# Fitting a minibinder to a bacterial PIN domain protein

A protein surface that mixes hydrophobic side chains with exposed backbone and charged groups poses a double problem: a binder must cover the nonpolar parts while finding partners for the polar groups it takes away from water. Here the surface belonged to a bacterial PIN domain-containing protein, and the binder was an 80-residue miniprotein.

Target sequence: MRGTHPTLAFSEEFYVRAFKLYRDRMDKEWGLVDCVSFVVMSDREITDALTTDIHFQQAGFRALLREN

Starting binder sequence: SEEVKRRLRKFLEIVENDESIKSVLLEVEDENGDIFLFGFRRKKKTGVVIELSKEGNFLKPLDSMEEILSEAKSFLKMLQ

Structure prediction before any mutation:
């Protein structure tokens, strides 16, 4: 709980988009949380992730903690 | 937990000091299994914190670099 600052409920649109991506790309074996991150990055125009996870590269993002 | 702290400190360093990185997202899991996303876009100086937890899923838009730094530092402090 974040009782001392305002928060917004995570919109149904983000859920729908993340779940659709998850189901549409089951061949990639991306987790649902990864797909939430991808939707957020797309929606907010964030291109880089501070991660070692190859899934972010597969989704077209730059993974800052990976060597190519 | 130490890996999470290390990545949060790196995120803070990037936001505060690394002008070459125009935008960055950090996805971390805490000891309870809750997922937090910290996102930042430098040009607009905007960001977001997202919590995916048993208590619900919450998104907080942030309108300045100072707010992003404050949220990430507060989270880091709670991790001790």
């Amino acid at each position: 709980m974040r009782g001392t600052h305002p928060t917004l409920a995570f919109s149904e649109e983000f859920y729908v988009r993340a779940f659709k991506l998850y189901r549409d790309r089951m061949d990639k074996e991306w987790g649902l949380v990864d797909c939430v991150s991808f939707v957020v990055m797309s929606d907010r125009e964030i291109t880089d992730a501070l991660t070692t996870d190859i899934h972010f590269q597969q989704a077209g993002f730059r993974a800052l903690l990976r060597e190519n | 937990s130490e890996e999470v702290k290390r990545r949060l400190r790196k995120f803070l360093e990037i936001v505060e000091n690394d002008e070459s990185i125009k935008s960055v997202l950090l996805e971390v899991e805490d000891e309870n299994g809750d997922i937090f996303l910290f996102g930042f876009r430098r040009k607009k100086k905007t960001g977001v914190v997202i919590e995916l937890s048993k208590e619900g899923n919450f998104l907080k838009p942030l309108d300045s670099m100072e707010e992003i730094l404050s949220e990430a530092k507060s989270f880091l402090k709670m991790l001790q």

All structures and binding effects described here were computed, and confirming them would take experiments.

Target residues are labelled as such; all others belong to the binder. Initially, strand 1 formed backbone hydrogen bonds with target D48 and L50, and strand 4 with target F10. Strands 2 and 3 faced the target helix bearing V36, V40 and R44. Each step mutated the parent sequence, meaning the best design so far, and mutations were carried forward only where stated.

## The sheet and its edges

In step 1, L25F+I50V+F58R was expected to enhance affinity, and it became the parent sequence. L25 had packed against target M41; the larger F25 ring also reached target S37, V40, A49 and F56, with the backbone bonds intact. V50 kept target V40 but lost F10, and R58 still touched target T7. The broader aromatic packing plausibly helped, although it was not tested alone.

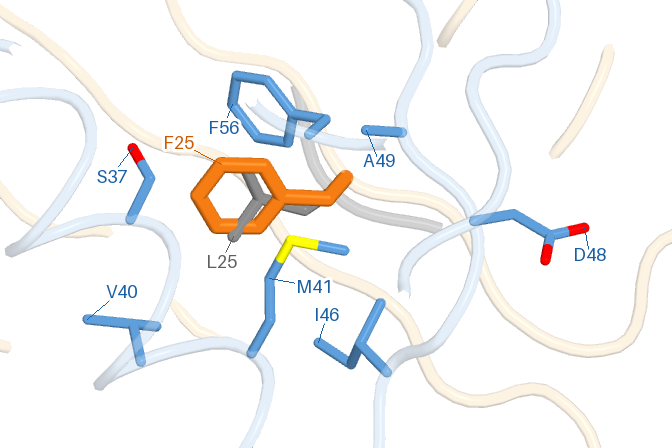
L25F beside target M41, A49 and F56, with the old side chain gray, the new one orange and target residues blue. The close-ups each come from a single predicted structure, whose polar contacts are dashed; the text counts only contacts that most of the models share.

Step 2, V4E+L37E+L59M, was expected to reduce affinity greatly. No reliable binding arrangement emerged, so the new contacts were unknown. Previously, V4 had lacked a steady target partner, L37 had grazed the target helix, and L59 had rested on target F10 and F14. No single mutation could be blamed.

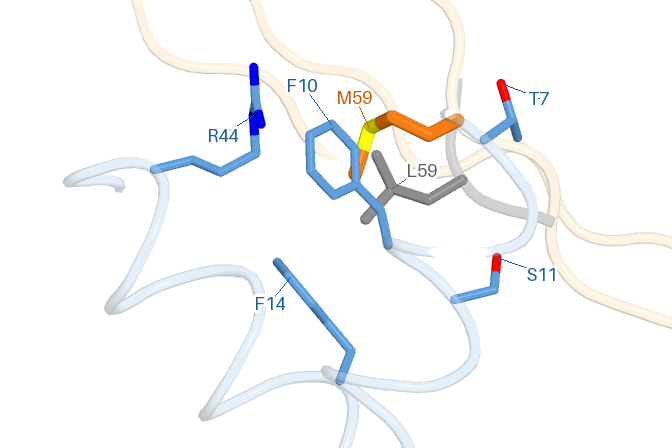
L59M, overlaid on the parent's pose, near target F10 and F14.

With R7L+I14S+L59M in step 3, predicted affinity hardly changed. M59 kept target F10, lost F14 and gained a backbone hydrogen bond to target L8. Meanwhile, L7 only brushed target L65, and the small S14 gave up most of isoleucine's contact with target L50. Gains and losses may have cancelled.

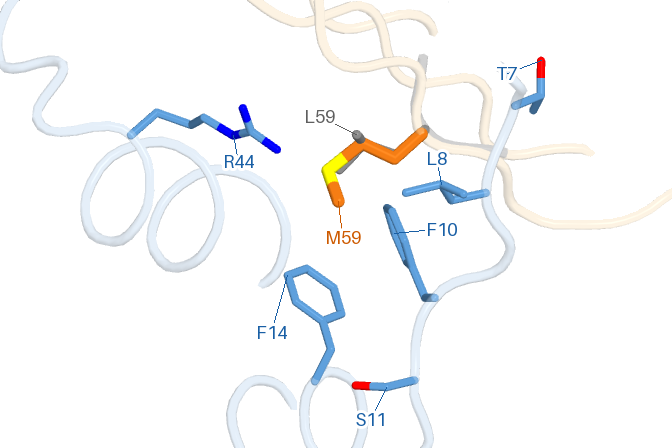
L59M near target L8, F10 and F14.

Step 4 introduced R41K+R58V+K60Y and left expected affinity about the same. K41 exchanged a salt bridge with target E45 for a hydrogen bond to its backbone. V58 loosened contact with target T7, while Y60 settled against target R2 and T7, perhaps compensating.

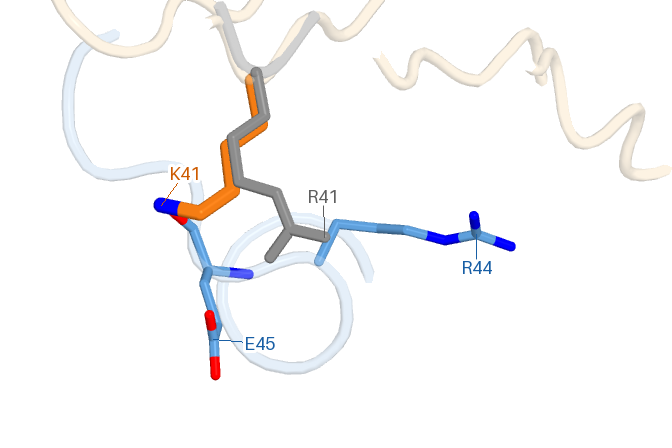
R41K beside target R44 and E45.

In step 5, S23N+V50I+R58F was expected to reduce affinity. N23 kept serine's bonds to target T47 and added one to the backbone of target D48. The two reversions restored contact with target F10 and preserved that with T7, but R7 left target L65. These contacts did not clearly explain the decline.

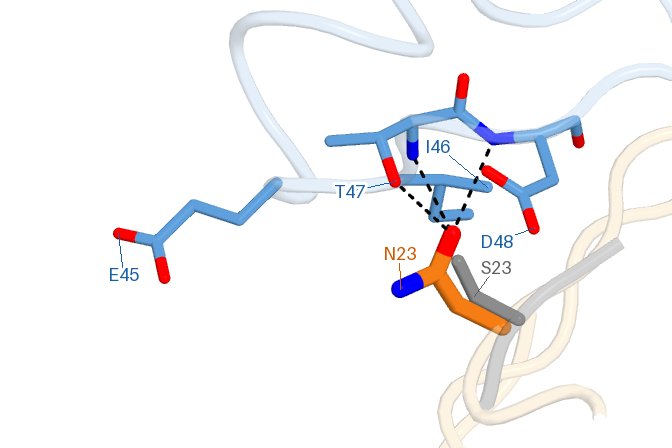
S23N beside target I46, T47 and D48.

Step 6 combined R7L+R41N+L59M, which was expected to enhance affinity and was carried forward. M59 again paired with the backbone of target L8, and L7 only skimmed target L50 and L65. N41 bonded to the backbone of target E45 in place of the salt bridge. Comparison with step 3 suggested that N41, retention of I14, or both made the difference.

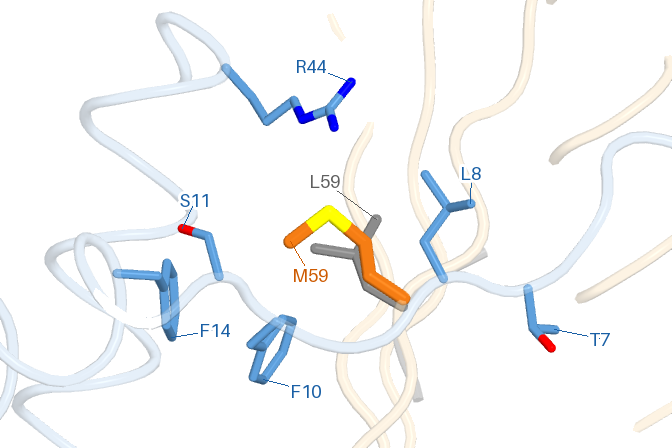
L59M with target T7, L8 and F10.

## The target helix and its flanking loops

For step 7, K5I+L37E+E51K, the prediction was enhanced affinity, and all three mutations joined the parent sequence. Where L37 had made only glancing contact, E37 hydrogen-bonded to target S37, whose hydroxyl suits a carboxylate. Positions 5 and 51 had no steady target contact before or after, though indirect effects remained possible. Since L37E and L59M were tolerated together here, V4E became the likeliest cause of the loss in step 2.

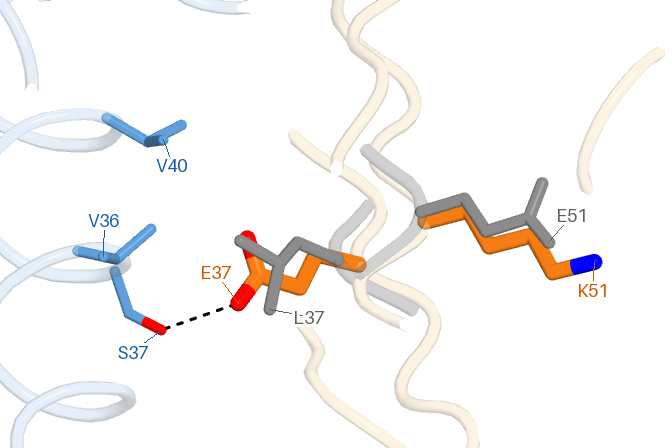
L37E and E51K, shown with target V36, S37 and V40.

Step 8, S23E+V50M+M59P, was expected to reduce affinity sharply. E23 brought a negative charge close to target D48, and M50 shifted from target F10 toward F14 and V36. Proline, which has no amide hydrogen, lost the backbone bond to target L8. Both repulsion and broken strand pairing were plausible causes.

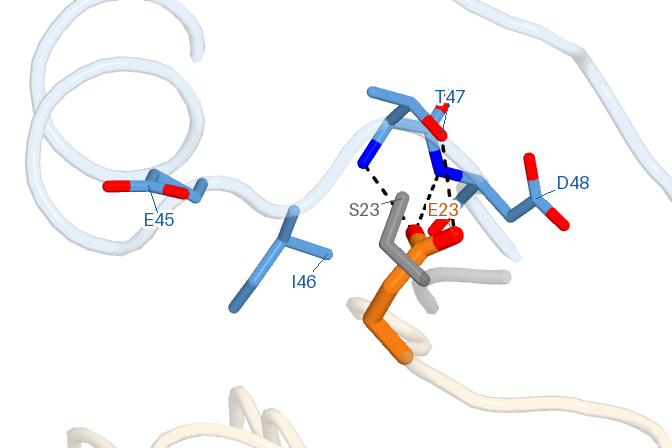
S23E beside target T47 and D48.

K44N+G47A+L52A lowered predicted affinity in step 9. N44 bonded to the backbone of target R44 but surrendered lysine's salt bridge with target E45. A52 no longer reached target V36, while position 47 still only grazed target R44. The lost charge pair, the lost hydrophobic contact, or both probably mattered.

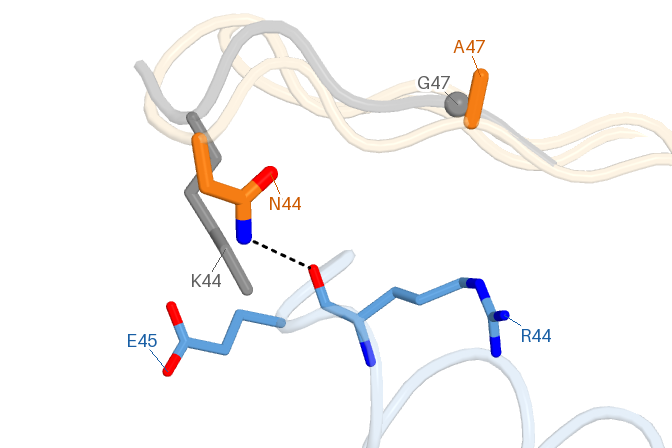
K44N and G47A near target R44 and E45.

In step 10, L7G+F25E+L52F was expected to reduce affinity. E25 preserved the backbone bonds and contact with target M41, but lost target S37, A49 and F56. F52 added target V33, and G7 lost its faint contact with target L65. A carboxylate in a largely nonpolar pocket was probably costly, and glycine may also have weakened helix 1.

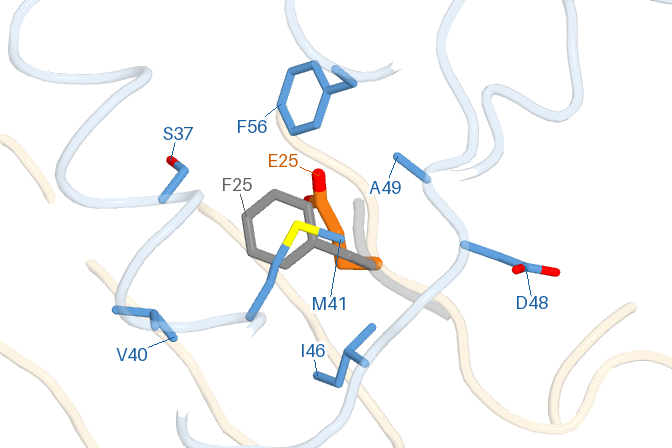
F25E among target M41, A49 and F56.

## The outer strands and neighboring contacts

Step 11 made N57R+M59Q+P61S, and predicted affinity fell. R57 lay against target F14 and Y15 without asparagine's hydrogen bond to the latter. Q59 lost target L8 and F10, and S61 traded packing on target L8 for a bond to target R44. Together, these changes suggested that strand 4 had loosened from the target's N-terminal loop.

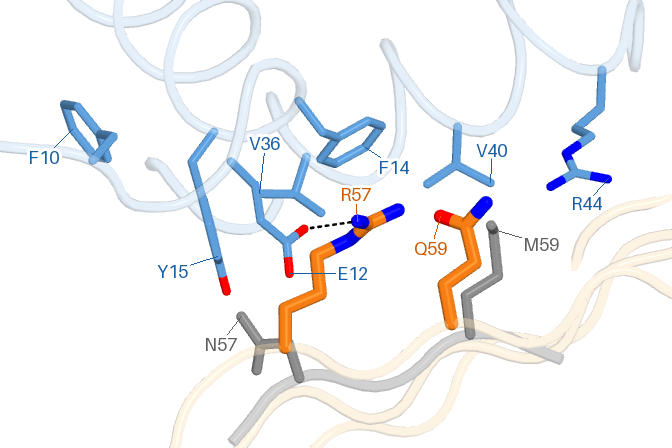
N57R and M59Q near target F10, Y15 and R44.

E27Y+M59Y+D63E, in step 12, was expected to leave affinity essentially unchanged. Y27 exchanged a bond to target S37 for one to target D53 and packed against target F56. Y59 retained the backbone pairing while covering target L8, A9 and F10, but E63 lost target H5. Both tyrosines appeared to be accommodated.

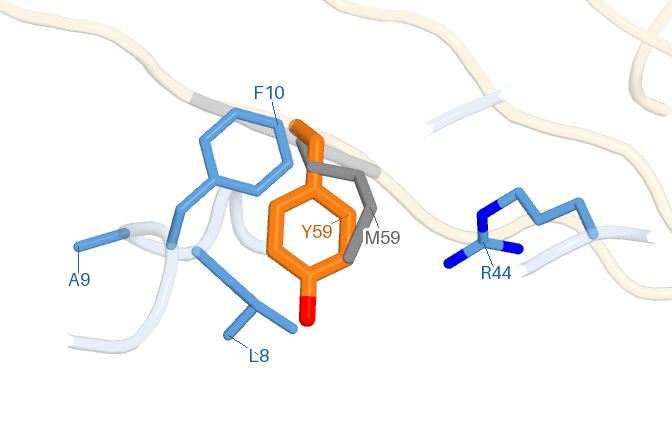
M59Y against target L8, A9 and F10.

Step 13, S23N+L52A+N57D, was expected to reduce affinity. N23 again added a bond to target D48, A52 again lost target V36, and D57 maintained the bond to target Y15. Both S23N and L52A had now appeared in two unfavorable combinations, which cast suspicion on each without isolating either.

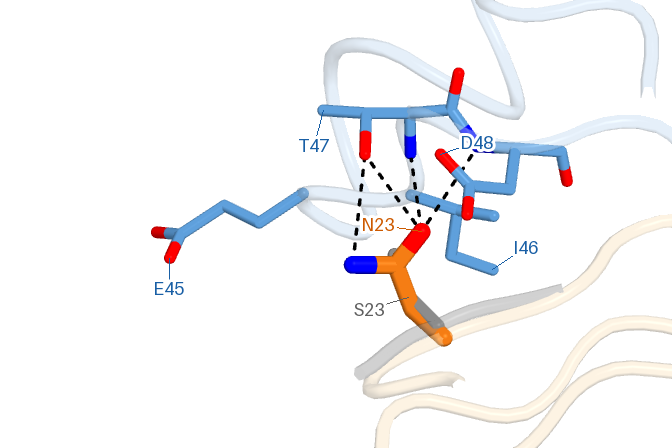
S23N along the target loop from E45 to D48.

In step 14, F11M+I14F+M59D produced a large drop in predicted affinity. D59 kept the backbone pairing and gained a salt bridge with target R44. M11 remained marginal, F14 reached target L64 as I21 lost it, and L62 and D63 left target H5. The contacts hardly explained so large a drop; desolvating aspartate beside target F10, or crowding by the new ring, may have contributed.

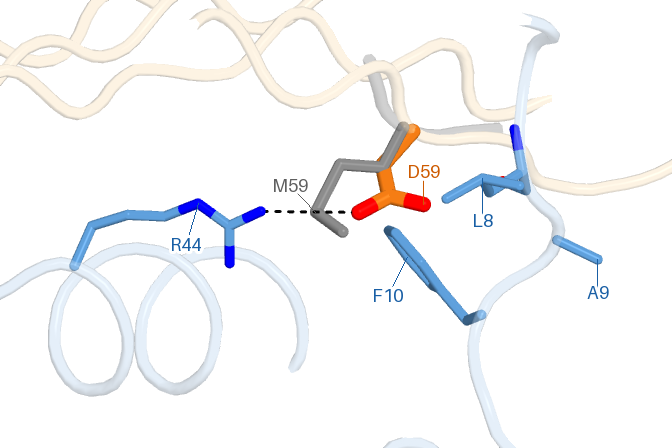
M59D near target F10 and R44.

Step 15, L7I+E27P+L62I, made little difference to expected affinity. I7 packed more closely on target L50 and L65, P27 replaced the bond to target S37 with packing on target T51 and F56, and I62 lost target H5. As in step 12, position 27 seemed able to trade one interaction for another.

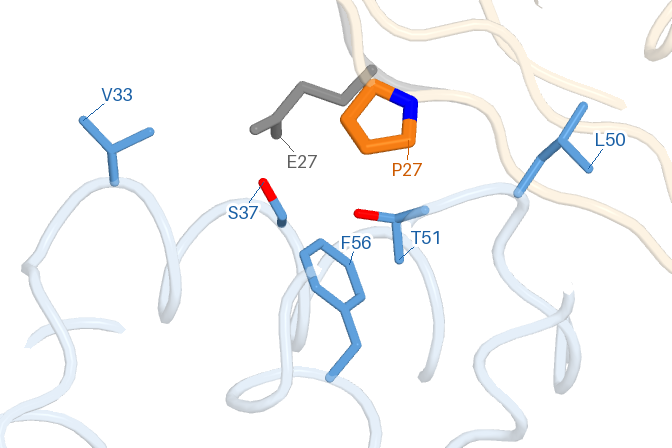
E27P near target S37, T51 and F56.

After L7F+E37D+F40Y in step 16, predicted affinity held steady. F7 leaned on target L65, the shorter D37 lost the hydrogen bond to target S37, and position 40 still scarcely reached target I46. That bond was apparently either dispensable or offset by the added packing.

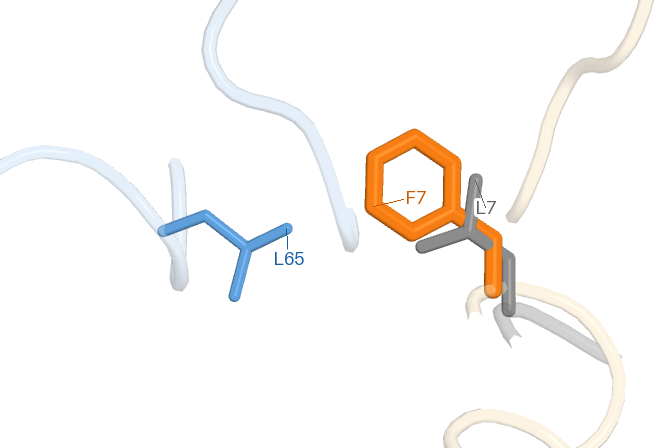
L7F beside target L65.

Step 17, L26F+N41F+V50P, was expected to reduce affinity severely. The complex could not be modelled with confidence. In the parent sequence, L26 had touched target L50, N41 had bonded to target E45, and V50 had come to rest on target F10 and V40. Proline may have disrupted strand 3, although either new ring could also have interfered.

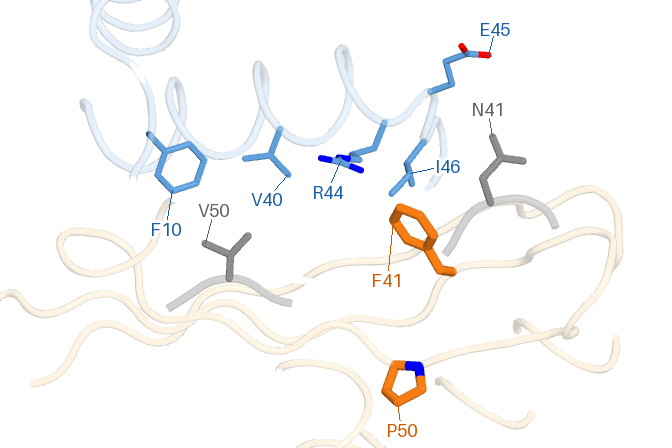
V50P and N41F, overlaid on the parent's pose, near target F10, V40 and E45.

I5K+R58Y+P61L reduced predicted affinity in step 18. R58 had stretched along target T7, L8 and A9, whereas Y58 touched only the first. L61 turned from target L8 to R44, and position 5 still lacked steady contact. Thinner coverage of the target loop was a reasonable explanation.

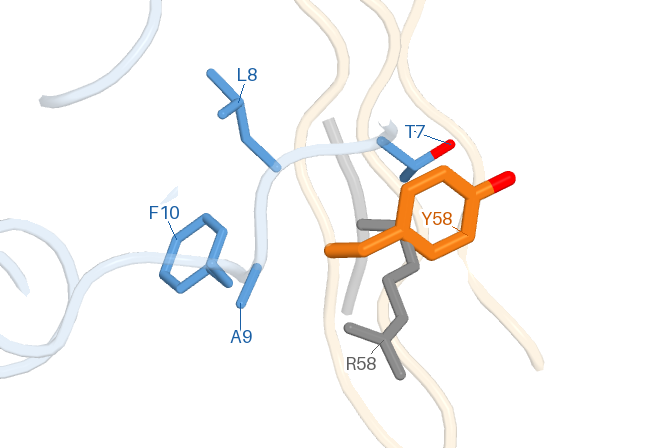
R58Y alongside target T7, L8 and A9.

In step 19, S23H+V50F+M59N was expected to reduce affinity greatly. H23 lost serine's hydrogen bonds to target T47, F50 moved from target F10 and V40 to V36, and N59 had no steady contact. Both edges and the middle of the sheet were disturbed, so the damage may have been cumulative.

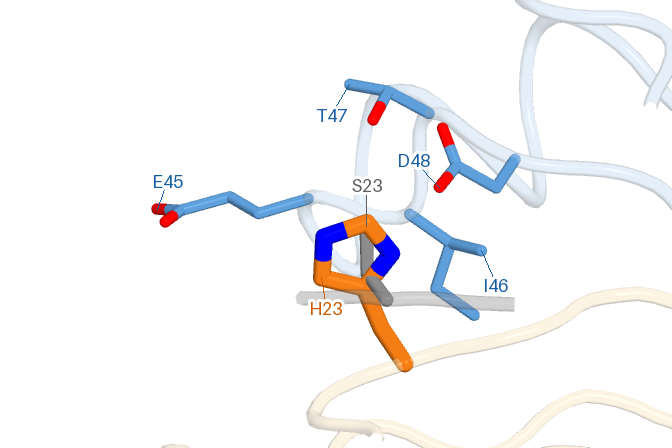
S23H beside target I46, T47 and D48.

## The interface as a whole

The best design was the parent sequence established in step 7, with far higher predicted affinity than the start. It carried K5I+R7L+L25F+L37E+R41N+I50V+E51K+F58R+L59M.

Final binder sequence: SEEVIRLLRKFLEIVENDESIKSVFLEVEDENGDIFEFGFNRKKKTGVVVKLSKEGNRMKPLDSMEEILSEAKSFLKMLQ

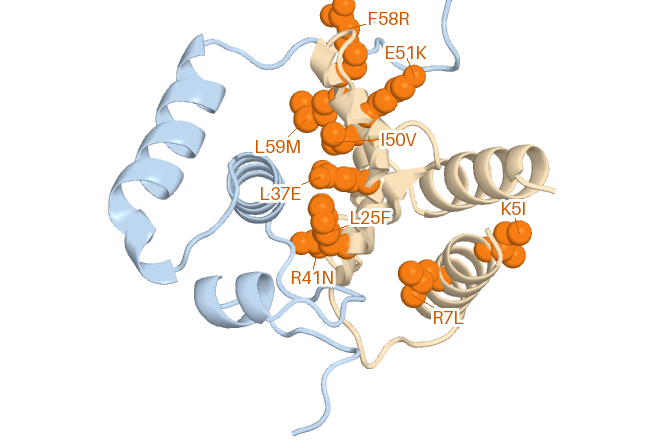
The final complex, with the target pale blue, the binder pale orange and side chains differing from the start as orange spheres.

The predictions favored a sheet paired with target backbone at both edges: position 25 with target D48 and L50, and position 59 with target L8. Because mutations came in groups, the side-chain preferences remained inferences. They pointed to an aromatic ring at 25 against target M41, A49 and F56, and methionine or tyrosine at 59 over target F10. Between the edges, they favored a compact valine at 50 on target V40 and a leucine at 52 long enough to reach target V36.

Around this core, the favored designs kept a small hydrogen-bonding serine at 23, I14 on target L50, K44 paired with target E45, and N57, R58 and P61 along the target's N-terminal region. Positions 7, 27 and 37 allowed more variety. The predictions argued against acidic residues at 4, 23, 25 or 59, larger side chains at 23 or 50, alanine at 52, polar amides at 59, and proline at 50 or 59.